# Design review: a nanobody against a tomato LOB domain protein

The target was a LOB domain-containing protein from Solanum subgenus Lycopersicon, possibly a single domain of it. Binding was never measured, so every structure and effect described here is a computational prediction.

Target sequence: MNDAGARGKCATCKYQRKRCQENCPLAQFFPSNKFEDFQNVSRLYKVSTIIEMLNTVADNEKMAKMVETLILEAKIRSENPVYGSIAIQNKLKLQIEETMKEIDLVRKTTDYFKEL

Starting nanobody (VHH): QVQLQESGGGLVQAGGSLRLSCKASGITVSRLRMTWYRQAPGKERELVALIIPDGGTNTVDSVKGRFTISRDNVQNTVYLEMNNLKPEDTAVYYCNAISFEASVGYWGQGTQVTVSS

Here is the predicted structure of the unmutated complex.
């Protein structure tokens, strides 16, 4: 059983304190240099939920886009941990809405391919 | 102990059909992300088609309408039905299995498909 070696543990395996094998499929989405990004995402979603999200997408390009969107959402929340003021809430709401529009486009594109 | 064995490749004339099989042991194909890749000489390995546990599938545009991925959970086997084959489909075809839960991926050894003019 091969370890990640010179690549280093991917962020998900490091977070879970698991052996990261050379062929680990999560390394492409959460490489070792994205550990902080993964920590941010894991504060919003359990690792099992992140994996479930990945499992539902039948398109590798859309999986990468979804991960990018999750990282962005999580970074916004980590940089603004208190959402007490109306101004902060409105700014984040607008950013979330734009991200959700992109996620919805991915879902619609996936549904479109299923119908072809 | 985990093994993916591709079969069904061979030489076929353009316009012909082949069905590739990927028989798995040590893993259950219905619980994994199963993908067919191909690699032509001098080119990078590219995704062809995939099937996910819920049964959803996707095929790349260059083979859409000609190739169909499916699986047989009783035989623990994944198939790639290839119709209307073209010379540009010539490649070694690889079966791949991914478990995000277990953080592992597996590759078969590949089967050659050669499409003559």
């Amino acid at each position: 059983m091969n370890d990640a070696g010179a690549r280093g543990k991917c962020a998900t395996c490091k977070y879970q304190r698991k052996r990261c094998q050379e062929n680990c499929p999560l390394a492409q989405f959460f490489p070792s240099n994205k550990f902080e990004d993964f920590q941010n995402v894991s504060r919003l979603y359990k690792v099992s939920t992140i994996i479930e999200m990945l499992n539902t997408v039948a398109d590798n390009e859309k999986m990468a886009k979804m991960v990018e969107t999750l990282i962005l959402e999580a970074k916004i929340r980590s940089e603004n941990p208190v959402y007490g003021s109306i101004a902060i809430q409105n700014k984040l709401k607008l950013q979330i809405e734009e991200t959700m529009k992109e996620i919805d486009l991915v879902r619609k594109t996936t549904d479109y391919f299923k119908e072809l | 102990q985990v093994q993916l064995q591709e079969s069904g490749g061979g030489l076929v004339q353009a316009g012909g059909s082949l069905r590739l099989s990927c028989k798995a042991s040590g893993i259950t194909v219905s619980r994994l992300r199963m993908t067919w890749y191909r690699q032509a000489p001098g080119k990078e390995r590219e995704l062809v088609a995939l099937i996910i546990p819920d049964g959803g599938t996707n095929t790349v545009d260059s083979v859409k309408g000609r190739f169909t991925i499916s699986r047989d959970n009783v035989q623990n086997t994944v198939y790639l039905e290839m119709n209307n084959l073209k010379p540009e489909d010539t490649a070694v075809y690889y079966c791949n299995a991914i478990s995000f839960e277990a953080s592992v991926g597996y590759w078969g050894q590949g089967t050659q498909v050669t499409v003559s003019s």

Residues are numbered sequentially along each chain, with no antibody numbering scheme.

In the starting model, F100 of the binder's CDR3 lay against a hydrophobic patch formed by target P25, L26, F29, I51, L54 and M63. Beside it, binder I98 touched target P25, E101 reached target K18, I51 and N55, and G105 hydrogen-bonded to target N23. From CDR1, R33 bonded to the backbone of target V57 and rested on M63. CDR2 residues L50, I52 and N58 gathered around target A58, with N58 also bonding to target D59.

Each step altered the binder and was compared with the incumbent, the best design up to that point.

## The CDR3 and CDR2 contacts

The first step replaced E with Y at position 101. The glutamate had touched target I51 and hydrogen-bonded to N55 and, through its backbone, to K18. Predicted affinity fell sharply. Tyrosine kept the I51 and N55 contacts but lost the K18 bond, and binder F100 lost I51, suggesting that the ring disturbed its neighbour.

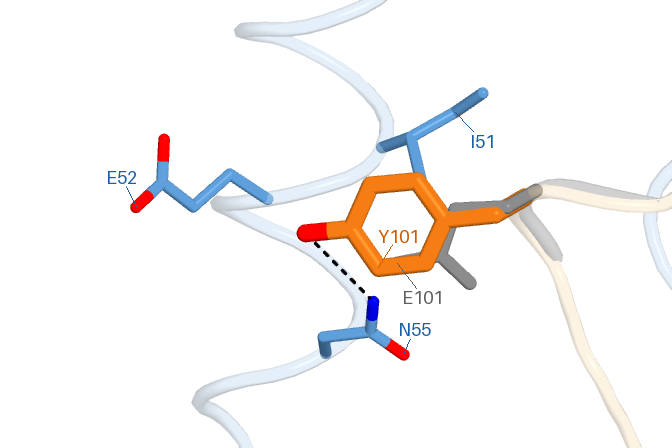
E to Y at position 101 near target I51, E52 and N55, with the old side chain gray, the new one orange and target residues blue. In every panel, a dashed line is a polar contact in that particular model; the text goes by what most predictions agree on, which may be fewer bonds.

Next came I to F at position 52, where isoleucine had rested on target T56 and A58. The variant badly underperformed in silico. It could not be placed reliably on the target, perhaps because the ring was too bulky for this spot.

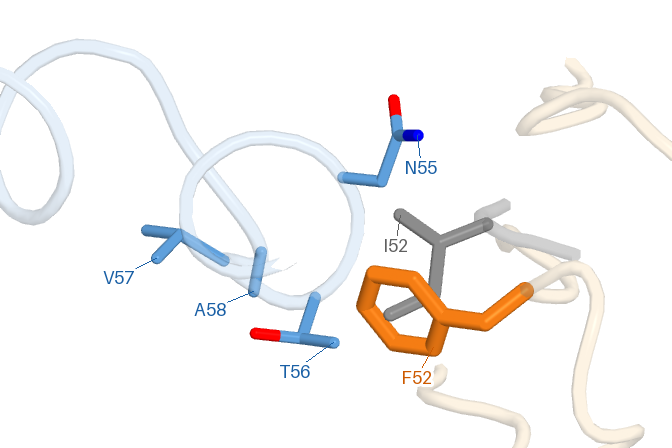
I to F at position 52, with target N55, T56, V57 and A58.

Step 3 combined A to E at position 102 with G to N at position 105. The alanine had grazed target K18, and the glycine had bonded to target N23 through its backbone. Predicted affinity rose, and the pair entered the incumbent. N105 kept a backbone bond to N23, lay against it and bonded to its backbone through the side chain. E102 still only grazed K18, though the opposite charges may have helped. Neither replacement was tested alone.

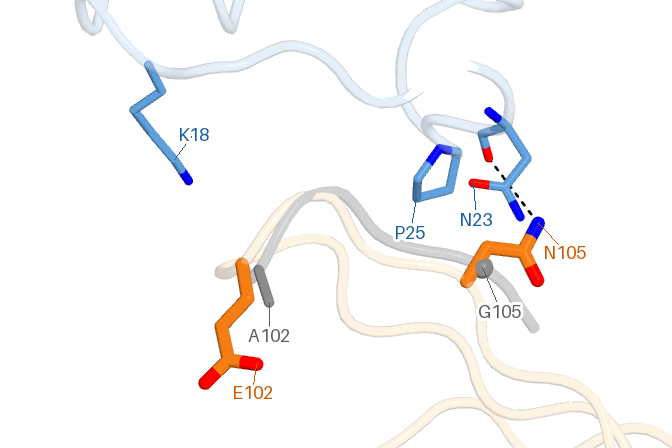
G to N at position 105 and A to E at position 102, with target K18, N23 and P25.

## CDR1 and the middle of CDR3

Step 4 changed R to G at position 33. In the incumbent, the arginine bonded to target N60 and the V57 backbone and lay on M63. The replacement was predicted to weaken binding greatly. No dependable pose emerged, plausibly because glycine has no side chain to supply those contacts.

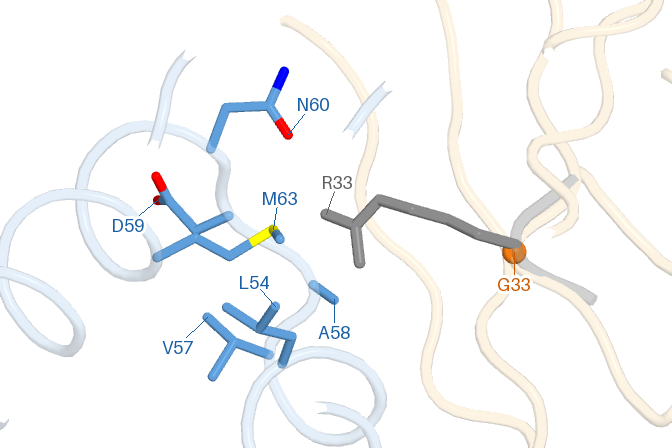
R to G at position 33, laid onto the earlier pose, with target L54, V57, A58, D59, N60 and M63.

E to D at position 101 shortened a residue that, in this incumbent, touched target I51 and made a backbone bond to K18. Predicted affinity was lower. Aspartate kept the bond but lost I51, which suggests that reach mattered even with the charge preserved.

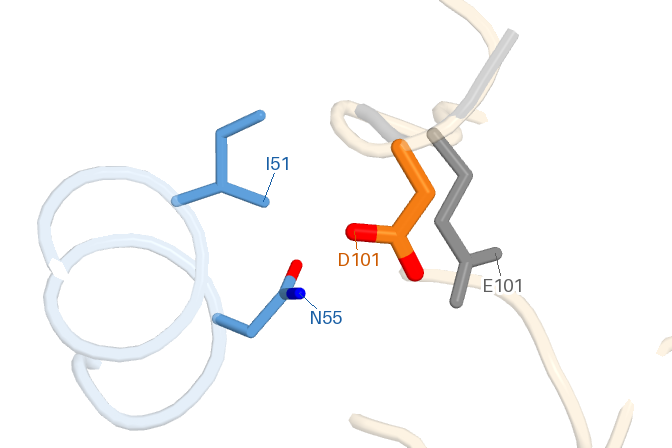
E to D at position 101, with the old binder laid onto the new pose beside target I51 and N55.

V to A at position 104 trimmed a side chain that only brushed target P25. This variant outperformed in silico and became the incumbent. Alanine brushed P25 too, so the contacts did not explain the gain.

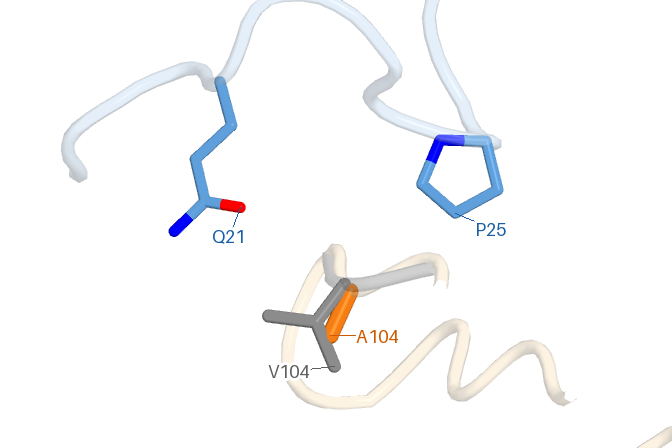
V to A at position 104, with target Q21 and P25.

In step 7, F to W at position 100 enlarged the ring on the target's hydrophobic patch. Predicted affinity dropped steeply. Tryptophan touched the whole patch plus target N55, while binder E101 lost its bond to N55, which the incumbent had regained. The larger ring probably crowded that site.

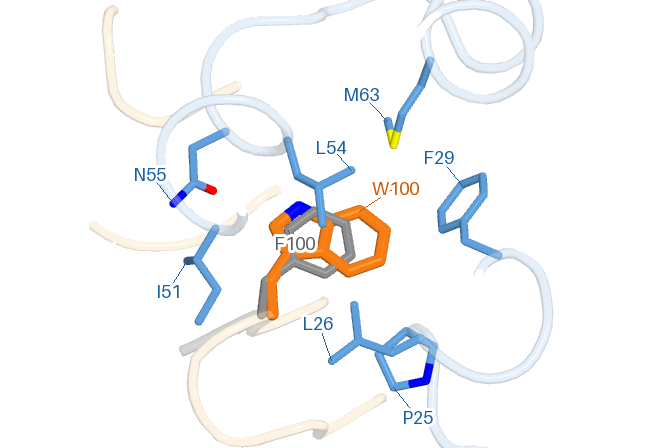
F to W at position 100, with target P25, L26, F29, I51, L54, N55 and M63.

## The target's loops and hydrophobic patch

Step 8 paired R to V at position 33 with N to Q at position 105. The arginine had engaged target V57, N60 and M63, and the asparagine target N23. Predicted affinity was far lower, and the model found no reliable pose. Losing arginine may have been enough, as in step 4, but glutamine's share is unknown.

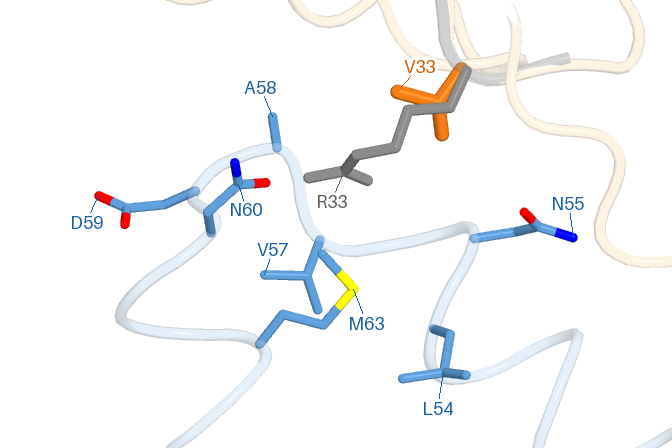
R to V at position 33, laid onto the earlier pose, with target L54, N55, V57, A58, D59, N60 and M63.

F to N at position 100 then came with S to D at position 103. The phenylalanine had covered the patch, while the serine skimmed target C13, C24, P25 and L26. Together they were predicted to weaken binding severely. The pose became uncertain. A polar amide and a charge probably suited this largely nonpolar surface poorly, though their effects could not be separated.

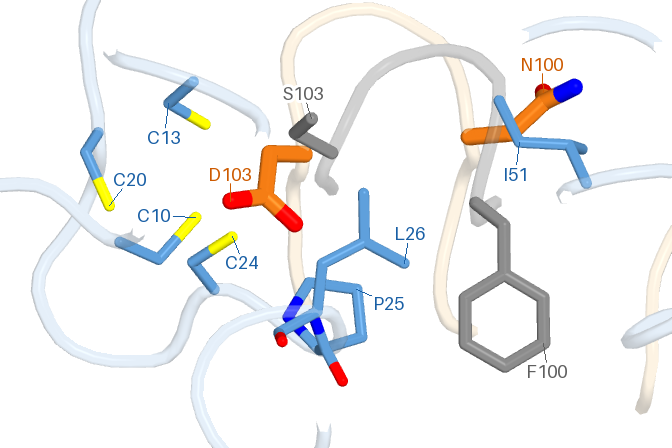
F to N at position 100 and S to D at position 103, laid onto the earlier pose, with target C10, C13, C20, C24, P25, L26 and I51.

Step 10 made S to A at position 103 and N to F at position 105, altering the light serine contact and the residue bonded to target N23. The variant underperformed in silico by a wide margin. A103 skimmed the same residues plus target Q21. F105 lay on target N23 and P25 without hydrogen bonds, and binder R33 lost target M63. The missing N23 bonds were a plausible cause.

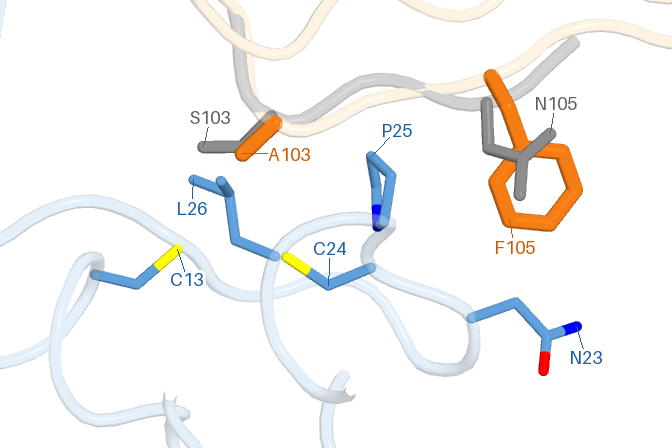
S to A at position 103 and N to F at position 105, with target C13, N23, C24, P25 and L26.

Step 11 joined D to W at position 54 with S to G at position 103. The aspartate had grazed target T56, and the serine target C13 and C24 to L26. Predicted affinity fell. W54 reached target D111 and K114, away from the main site, while G103 brushed target Q21, C24 and P25 but no longer C13 or L26. Either change could have been responsible.

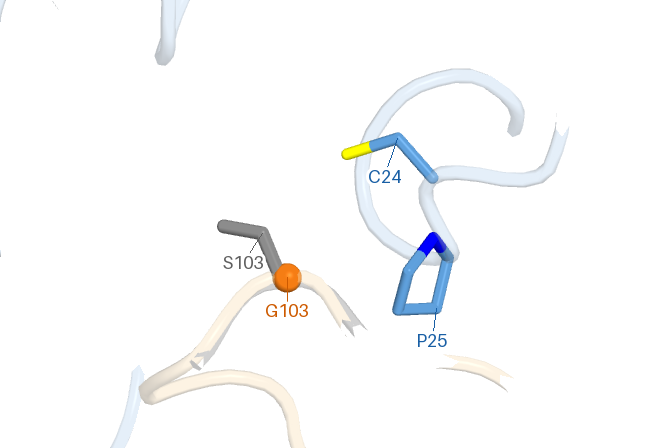
S to G at position 103, with the old binder laid onto the new pose beside target C24 and P25.

## Around target N55 and A58

Step 12 tried E to Y at position 101 on the updated incumbent, whose glutamate contacted target K18, I51 and N55. The replacement was predicted to weaken binding, though less than in step 1. Tyrosine kept the K18 bond and touched target S48 and I51, but lost N55. Since it lost different bonds in the two settings, the ring seemed unable to reproduce glutamate's overall fit.

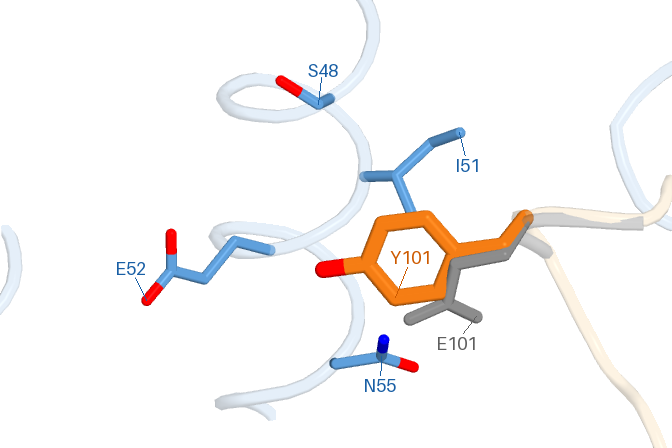
E to Y at position 101, with the old binder laid onto the new pose beside target S48, I51, E52 and N55.

G to E at position 56 was then combined with S to A at position 103. The glycine had scarcely met target A58, and the serine still skimmed target C13 and C24 to L26. Predicted affinity was higher, and both were carried forward. E56 settled against A58, while A103 kept serine's light contacts. Added packing or a less polar position 103 could have helped. Alanine's presence here also pointed to F105 as the likelier problem in step 10.

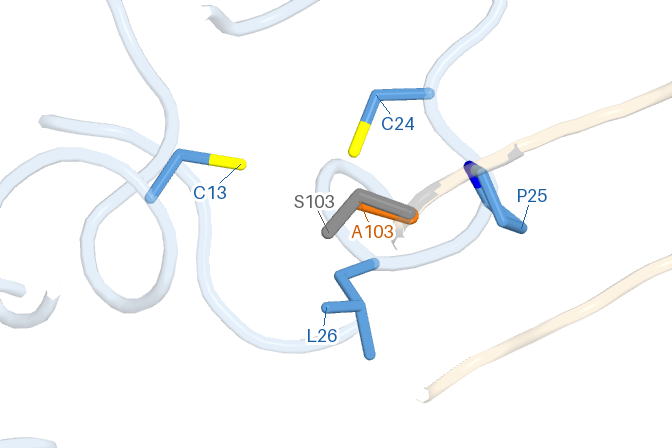
S to A at position 103, with target C13, C24, P25 and L26.

Step 14 introduced S to L at position 99 and E to L at position 101. The serine had brushed target P25, and the glutamate had contacted target K18, I51 and N55. Predicted affinity plunged. No trustworthy pose remained, possibly because of extra bulk at 99, the loss of a hydrogen-bonding side chain at 101, or both.

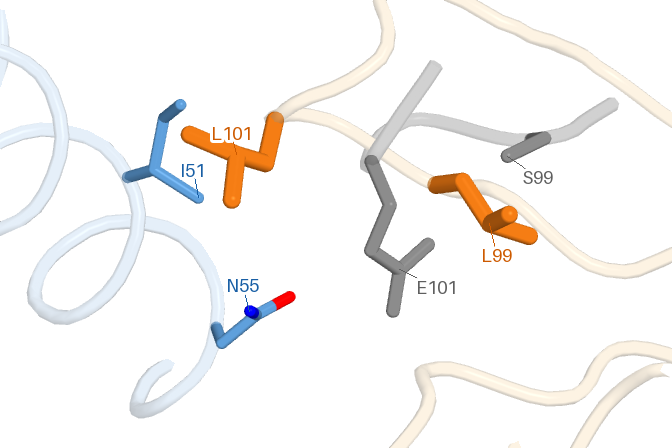
E to L at position 101 and S to L at position 99, with target I51 and N55.

## Position 100 and its surroundings

F to L at position 100 exchanged the ring on the patch for a smaller hydrophobic group. It underperformed in silico. Leucine kept target P25, L26 and L54 and gained N55, but lost F29, I51 and M63. Binder R33 also traded its bond to target N60 for one to the L54 backbone. Leucine apparently covered too little of the patch.

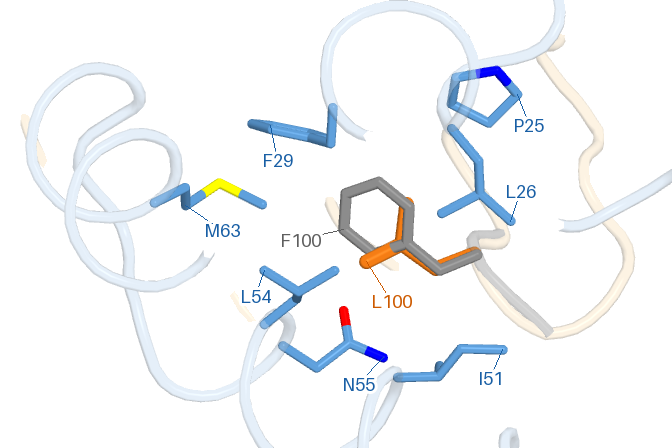
F to L at position 100, with target P25, L26, F29, I51, L54, N55 and M63.

Step 16 tested F to L at position 100 together with R to K at position 33, whose arginine had engaged target V57, N60 and M63. Predicted affinity was much lower. K33 kept only the N60 bond, L100 missed target F29 and M63, and binder E56 and N58 lost target A58. The drop exceeded that for leucine alone, suggesting that positive charge could not stand in for arginine's broad hydrogen-bonding group.

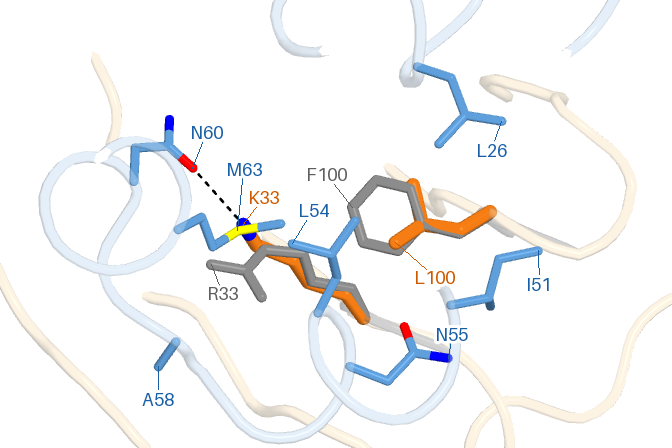
F to L at position 100 and R to K at position 33, with target L26, I51, L54, N55, A58, N60 and M63.

F to Q at position 100 replaced the patch-covering ring with a flexible amide. This was predicted to weaken binding drastically. The pose shifted: Q100 touched target S48, I51 and E52 and bonded to N55, which binder R33 and I98 now also contacted. The polar side chain had left most of the patch, and the new contacts evidently did not compensate.

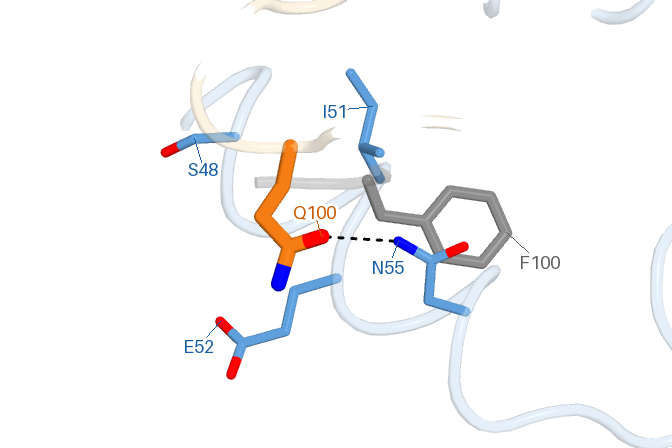
F to Q at position 100, with the old binder laid onto the new pose beside target S48, I51, E52 and N55.

## What the target wants

The best design came from step 13. It carried G to E at position 56, A to E at 102, S to A at 103, V to A at 104 and G to N at 105. Its predicted affinity was far higher than the starting design's, and its interface was modelled with confidence.

Final sequence: QVQLQESGGGLVQAGGSLRLSCKASGITVSRLRMTWYRQAPGKERELVALIIPDGETNTVDSVKGRFTISRDNVQNTVYLEMNNLKPEDTAVYYCNAISFEEAANYWGQGTQVTVSS

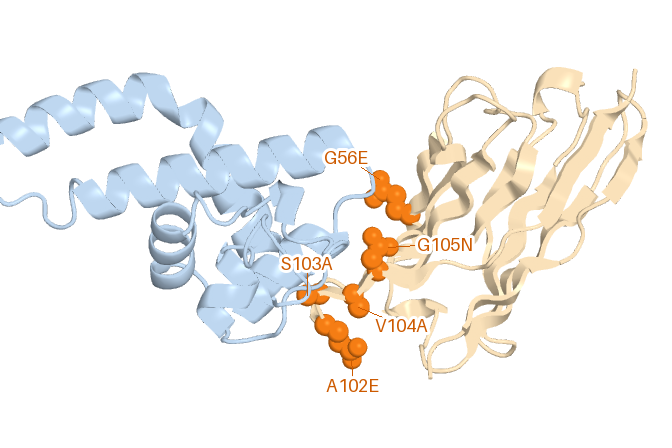
The final complex, with the target pale blue, the binder pale orange and side chains that differ from the start as orange spheres.

The predictions favored phenylalanine at binder position 100 to span the hydrophobic patch, and arginine at 33 to engage target V57, N60 and M63. At 101 they favored glutamate, long enough to reach target I51 and able to bond to N55. Isoleucine at 52 suited the target's T56 to A58 stretch, alongside binder L50 and N58, which were never varied.

Around that core, they favored small residues at binder positions 103 and 104, an asparagine at 105 bonding to target N23, and glutamates at 56 and 102, although only alanine at 104 was tested by itself. They argued against larger, smaller or polar substitutes at 100, against giving up arginine at 33, against shortening the acid at 101, and against aromatic rings at 52, 101 and probably 105.